Engineer: How does a binder cover a site where exposed hydrophobic side chains lie among charges and backbone groups that need polar partners? The target is the ribosomal silencing factor RsfS from Syntrophomonadaceae.

Target sequence: MTDWELAKRIADVASEEKAVDVVVLDVREMTVLADYFVIASGRSTIQVKMIAENIEDMLLEEGYRALRREGFNEGRWIVLDYGSVIVHVFRQQEREYYQLEKLWAS

Starting minibinder, 90 residues: MSEEEKLFEKLEEQEKLLRKLVRELIRKYGNNGDPDDPDNVSLGRDDLVAFLKELKEEYSDIDAEFIFYTVGIILSREYGINLIDVLKVL

Backbone model:
């Protein structure tokens, strides 16, 4: 898969899991260390963990393993780093608090 | 050279600078850490905040978001310091 196709496939899995506000951000002008962020929200810590786990399961079937996995114990903000694509799965209240995509818009 | 190529070269130069500065961070704040021994590096939250503030003040011509994300990704991938902890400083 291309990096764009990878980001879109991750976003599709998040949407299939009923994630809220799924966004793919092109970050190639904001850092040289990644190409895309995929940002999604869950309504509970349980849903956040399930969204992230289903993303991991799909990507493992395609032969991809995350370089970094963060935040699974709490399920409030999970990061899955796949190199060219970095996934952020928030609980809704954490997404509203940190407003990560707003920083990239400037 | 295209505007896109010029921007990418500038961002690469800024990334190389930030990577060098992260190594200095590890030496200064990493509890006598060695940037060439990444498994034994740790950073306290206060030291991370101080470092990022210094970078933002000294390198005001570099976008603060670029500093935070690039430093955060370097620390995460190379030193195992959670990206979440860096981004919460924003």
């Amino acid at each position: 898969m291309t990096d764009w196709e990878l980001a879109k496939r991750i976003a599709d899995v998040a949407s299939e899991e009923k994630a809220v506000d799924v966004v793919v951000l092109d970050v190639r002008e904001m850092t040289v260390l990644a190409d895309y962020f995929v940002i999604a929200s869950g309504r509970s810590t349980i849903q956040v963990k399930m969204i992230a786990e289903n993303i991991e399961d799909m990507l493992l079937e395609e032969g991809y393993r995350a370089l970094r996995r963060e935040g699974f114990n709490e399920g409030r903000w999970i990061v899955l780093d796949y190199g060219s694509v970095i996934v952020h799965v928030f609980r809704q209240q954490e997404r509203e608090y940190y407003q990560l995509e707003k920083l990239w818009a400037s | 050279m295209s505007e896109e190529e010029k921007l990418f070269e500038k961002l690469e130069e800024q990334e190389k600078l930030l990577r060098k500065l992260v190594r200095e961070l590890i030496r200064k704040y990493g509890n006598n850490g060695d940037p060439d021994d990444p498994d034994n590096v740790s950073l306290g939250r206060d030291d991370l905040v101080a470092f990022l503030k210094e970078l933002k003040e000294e390198y005001s011509d570099i976008d603060a978001e670029f500093i935070f994300y690039t430093v955060g990704i370097i620390l995460s991938r190379e030193y195992g310091i959670n990206l979440i902890d860096v981004l919460k400083v924003l």

Analyst: Every structure and binding effect here is computed, not measured. The binder's helices 1 and 3 meet the target loop from E29 to L33, while helix 4 lies against the target's E70 and W77. Each design adds a mutation to the running best.

Engineer: The binder's L90, in its terminal loop, only grazes target L103. Will the target be bound less tightly after L90V?

Analyst: Yes, far less tightly, by prediction. The model cannot place this design reliably. Valine's shorter reach may matter, but so faint a contact hardly explains the loss.

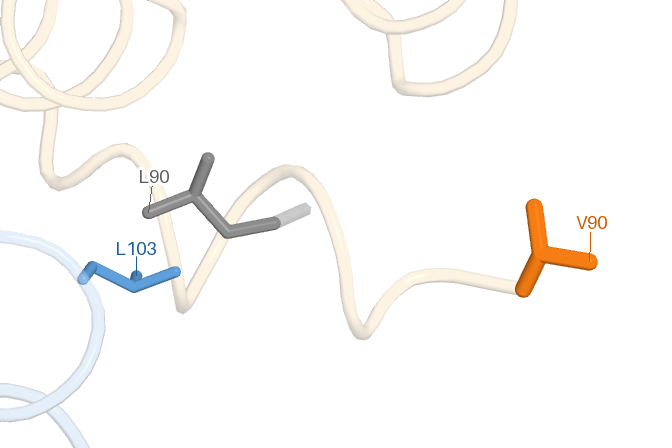
L90V laid onto the earlier design's pose near target L103, with the old side chain gray, the new one orange and the target residue blue. Here and below, any dashes link polar atoms that lie close in one sampled model; the description keeps to bonds found in a majority of the models.

Engineer: F8, in binder helix 1, has no consistent contact with the target. Say whether F8Y hurts or helps binding.

Analyst: Neither, as modelled. The tyrosine rests against target V32, apparently adding little, and the starting design remains the running best.

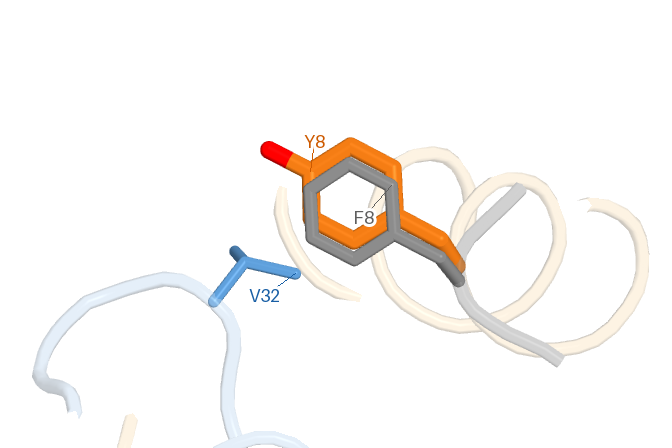
F8Y beside target V32.

Engineer: L83, in binder helix 4, hydrogen-bonds through its backbone to target E70. I wonder whether L83F makes a weaker binder.

Analyst: Yes, a weaker one is predicted. Phenylalanine keeps that bond and touches target I86 and H88, but the rigid ring may fit these strands less comfortably than leucine.

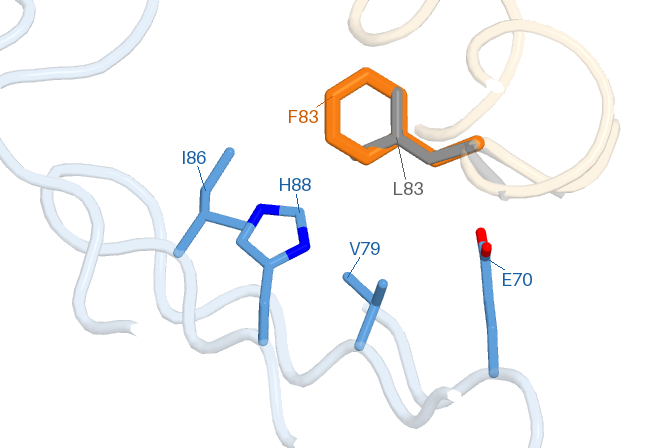
L83F with target E70, V79, I86 and H88.

Engineer: K88, also in helix 4, lies against target W77 and Y98. Categorise K88F: affinity-enhancing, affinity-reducing or affinity-neutral.

Analyst: Strongly affinity-reducing, in the prediction. Phenylalanine retains Y98 but loses W77. Lysine's long, flexible chain probably spans both target rings in a way that another ring cannot.

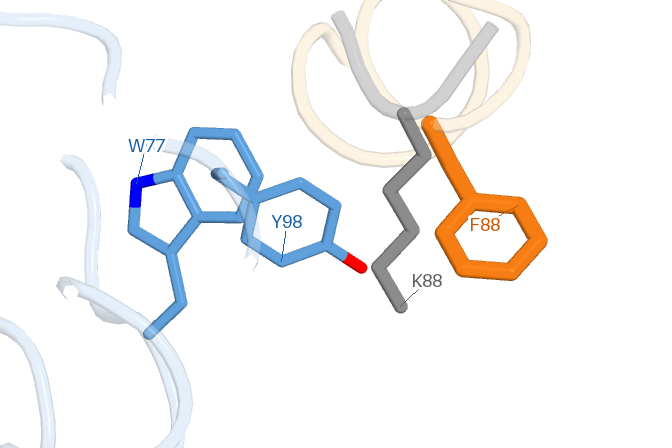
K88F with target W77 and Y98.

Engineer: The binder's V86, in the same helix, makes no lasting target contact. Will binding be less tight after V86I?

Analyst: Yes, it is expected to be less tight. Isoleucine makes no lasting contact either, so the contacts leave this unexplained.

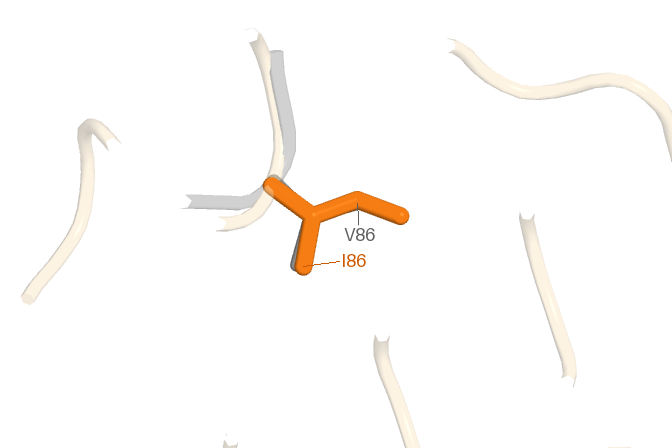
V86I, with no target residue close enough to draw.

Engineer: I73, in binder helix 3, nestles against target L33 and I86. Does I73S hurt or help?

Analyst: It hurts predicted binding badly, and no dependable binding arrangement emerges. Small, polar serine presumably leaves those hydrophobic side chains poorly covered.

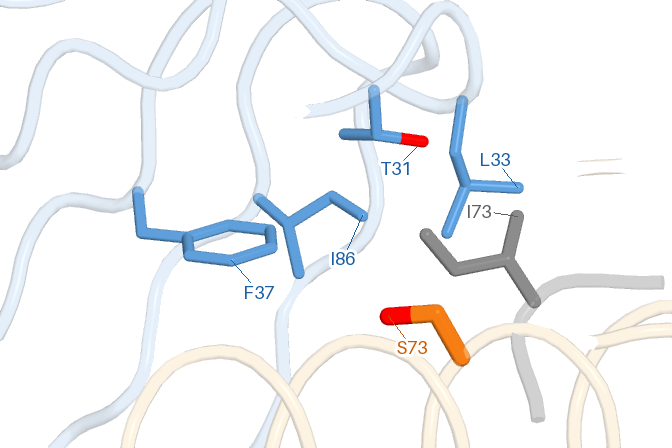
I73S with target T31, L33, F37 and I86.

Engineer: L87, in binder helix 4, leans on target W77. Can you tell me if L87M makes a weaker binder?

Analyst: Not weaker; predicted stronger, in fact, and it becomes the running best. Methionine still meets W77. Elsewhere, binder Y69 gains a hydrogen bond to target H88, while binder E15 loses target L33, and binder F66 and T70 lose target T31. The flexible side chain may let the interface settle differently.

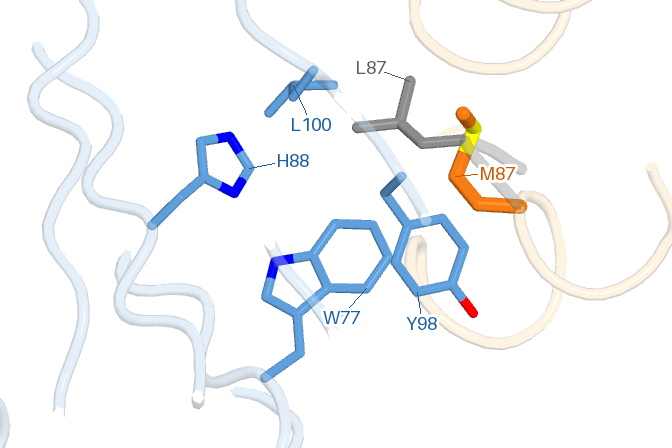
L87M with target W77, H88, Y98 and L100.

Engineer: With M87 in place, binder L83 touches target V79 as well as making its backbone bond to E70. How do you categorise L83F here?

Analyst: Affinity-reducing again, as computed. The bond persists and the ring meets target W77, V79 and H88, but binder N82 loses its hydrogen bond to target R68. The extra bulk may disturb its neighbours.

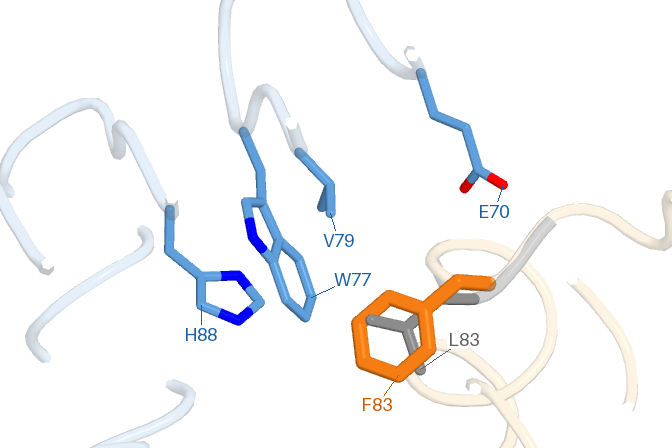
L83F with target E70, W77, V79 and H88.

Engineer: Take that same leucine, contacting target E70 and V79. Will the target be held less tightly after L83Y?

Analyst: Yes, much less tightly in the model. Tyrosine keeps the backbone bond and meets target H88. Binder L11 gains target V32, but binder Y69 loses its bond to H88 and its contact with target L100, and binder G80 loses its backbone bond to target R68. Both aromatic replacements seem too bulky here, and the hydroxyl may add to the disruption.

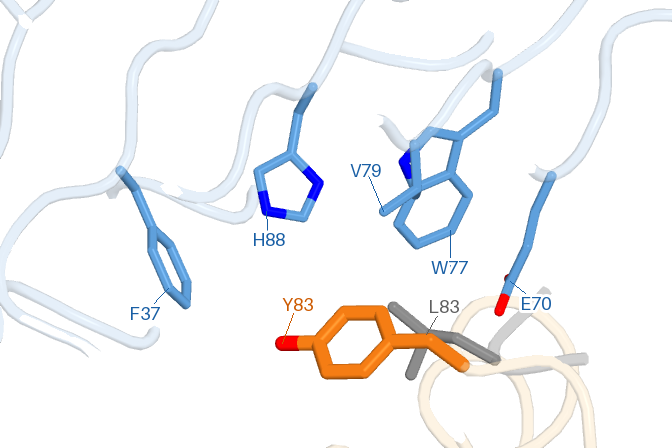
L83Y with target F37, E70, W77, V79 and H88.

Engineer: T70, in binder helix 3, now sits against target L33. Say whether T70N hurts or helps.

Analyst: It helps predicted binding, so the running best now carries L87M and T70N. Asparagine keeps L33 and hydrogen-bonds to target T31, while binder L11 gains target V32. The amide reaches farther than threonine's hydroxyl, which probably suits this loop.

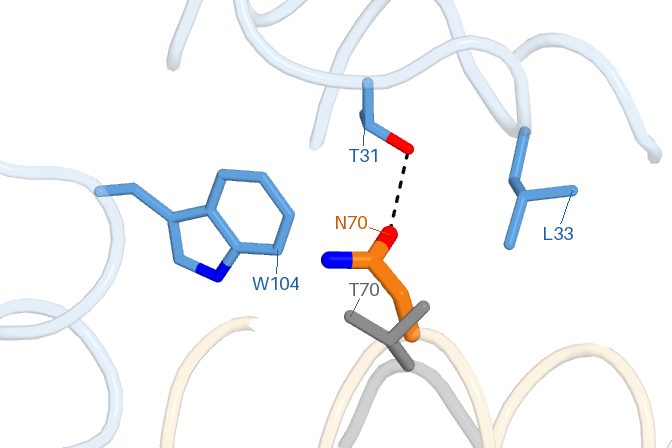
T70N with target T31, L33 and W104.

Engineer: I62, in helix 3, just brushes target K102 and L103. I wonder if I62K weakens the binder.

Analyst: Not weaker, just equivalent by prediction, and it is not kept. Lysine hydrogen-bonds to the backbone of target A105, but binder E65 loses its salt bridge to target K102. The changes may cancel.

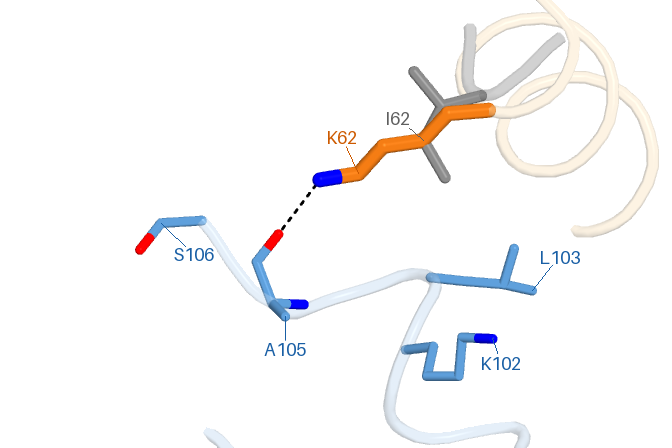
I62K with target K102, L103, A105 and S106.

Engineer: Binder I73 still contacts target L33 and I86. Which category fits I73F?

Analyst: Affinity-reducing, as modelled. The ring keeps both partners, and binder L83 gains target V79. However, binder L18, R77 and G80 respectively lose packing with target L33, packing with G83 and a backbone bond to R68. With serine apparently too small or polar, phenylalanine looks too large.

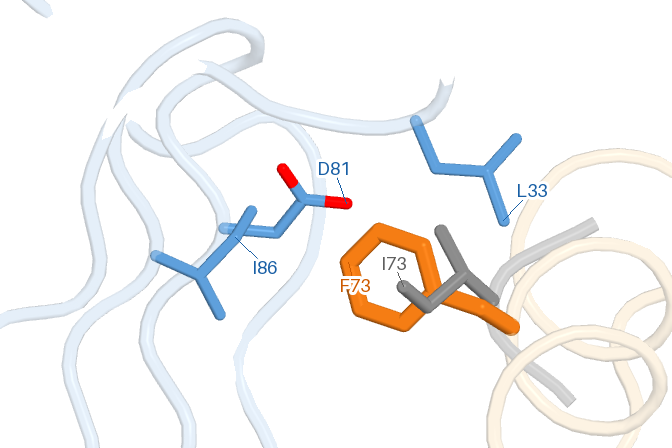
I73F with target L33, D81 and I86.

Engineer: E65, in binder helix 3, forms a salt bridge with target K102. Will binding be less tight after E65D?

Analyst: No, about equally tight in the prediction, and the running best stands. The shorter aspartate only skims target L103, and binder M87 loses target L100. The salt bridge seems dispensable.

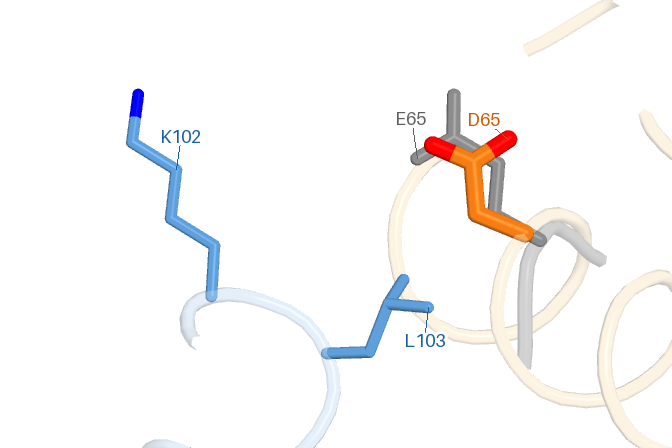
E65D with target K102 and L103.

Engineer: V49, in binder helix 2, has no regular target partner. Does V49K hurt or help?

Analyst: Neither, computationally, so it is not carried forward. Lysine finds no partner either, probably being too far from the site. Binder M87 again loses target L100 without evident cost.

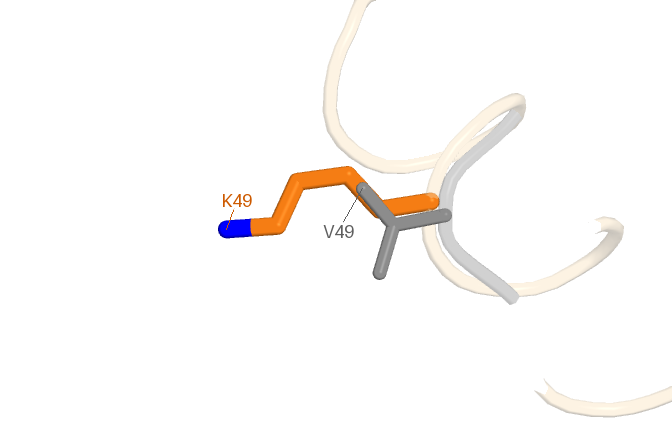
V49K, with no target residue near enough to show.

Engineer: Binder M87, in helix 4, lies against target W77 and L100. Can you tell me if the reversion M87L makes a weaker binder?

Analyst: Not weaker; it is predicted to be stronger and becomes the running best. Leucine keeps both contacts. Binder E65 trades its salt bridge with target K102 for contact with L103, which binder Y69 loses. Methionine is favored with binder T70 and leucine with N70, so the preference seems to depend on context, though the contacts do not show why.

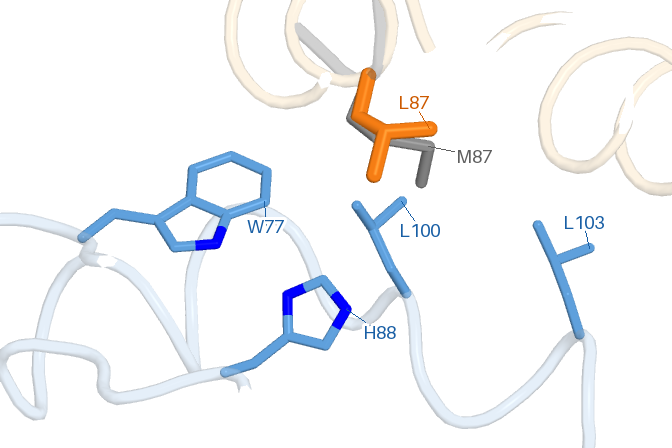
M87L with target W77, H88, L100 and L103.

Engineer: E15, in binder helix 1, touches target V32. Categorise E15D.

Analyst: Affinity-neutral by prediction, and not retained. Aspartate keeps the charge and still reaches V32, so the extra length appears unnecessary.

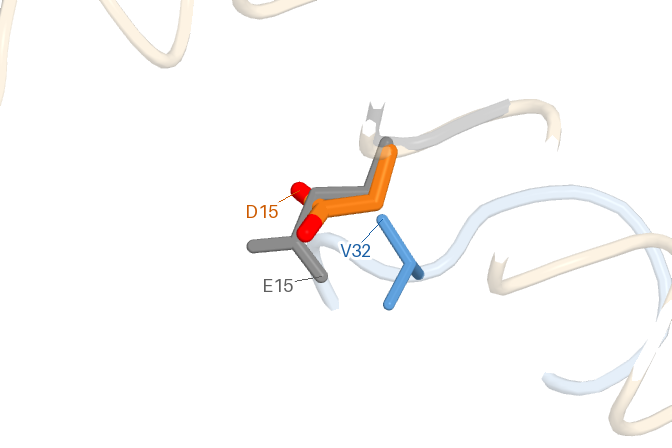
E15D beside target V32.

Engineer: Q14, also in helix 1, hydrogen-bonds to the backbone of target M30 and V32 and rests on T31. Will the target be bound less tightly after Q14D?

Analyst: Yes, less tightly, as computed. Aspartate holds none of those contacts. Binder L18 also loses target L33, although binder Y69 regains target L103. Aspartate is shorter and lacks glutamine's hydrogen-bond donor, which likely prevents it from pairing with the loop backbone.

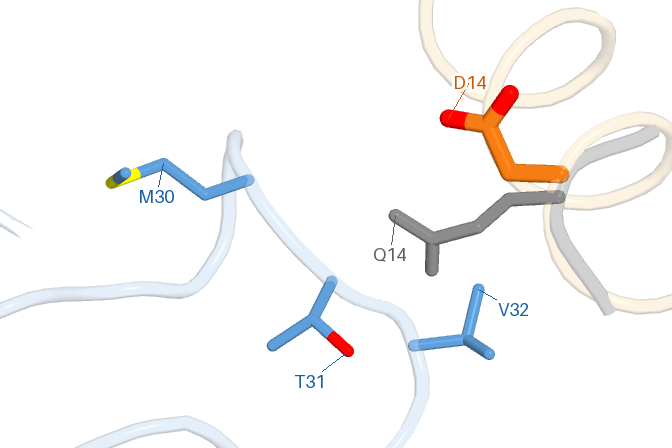
Q14D with target M30, T31 and V32.

Engineer: Which design is best overall?

Analyst: The one left by M87L, which differs from the start only by T70N. Its predicted binding is far better than the starting design's, and its interface is modelled with confidence.

Final sequence: MSEEEKLFEKLEEQEKLLRKLVRELIRKYGNNGDPDDPDNVSLGRDDLVAFLKELKEEYSDIDAEFIFYNVGIILSREYGINLIDVLKVL

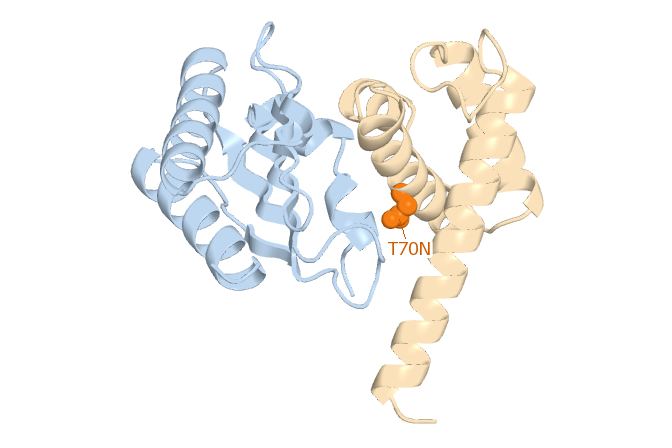
The whole final complex, with the target pale blue, the binder pale orange and the T70N side chain as orange spheres.

Engineer: What does this target want from a binder?

Analyst: At the target loop from M30 to L33, the predictions favor neutral amides: binder Q14 for the backbone and N70 for T31. On the hydrophobic surface they favor medium-sized aliphatic side chains, with binder I73 against target L33 and I86, leucine at binder position 83 and, given N70, binder L87 against target W77 and L100. Binder K88 supplies a flexible chain across target W77 and Y98.

Other modelled contacts are untested by mutation. Binder Y69 meets target F37, H88, L100 and W104, and binder R77 pairs with target D81. Binder S76, G80, N82 and I84 make hydrogen bonds around target R68 and E70.

The binder tolerates the mutations tried at positions 8, 15, 49, 62 and 65, without predicted gain. The predictions favor keeping its V86 and L90, and avoiding aspartate at 14, serine at 73 and aromatic rings at 73, 83 and 88, even where a ring touches more of the target.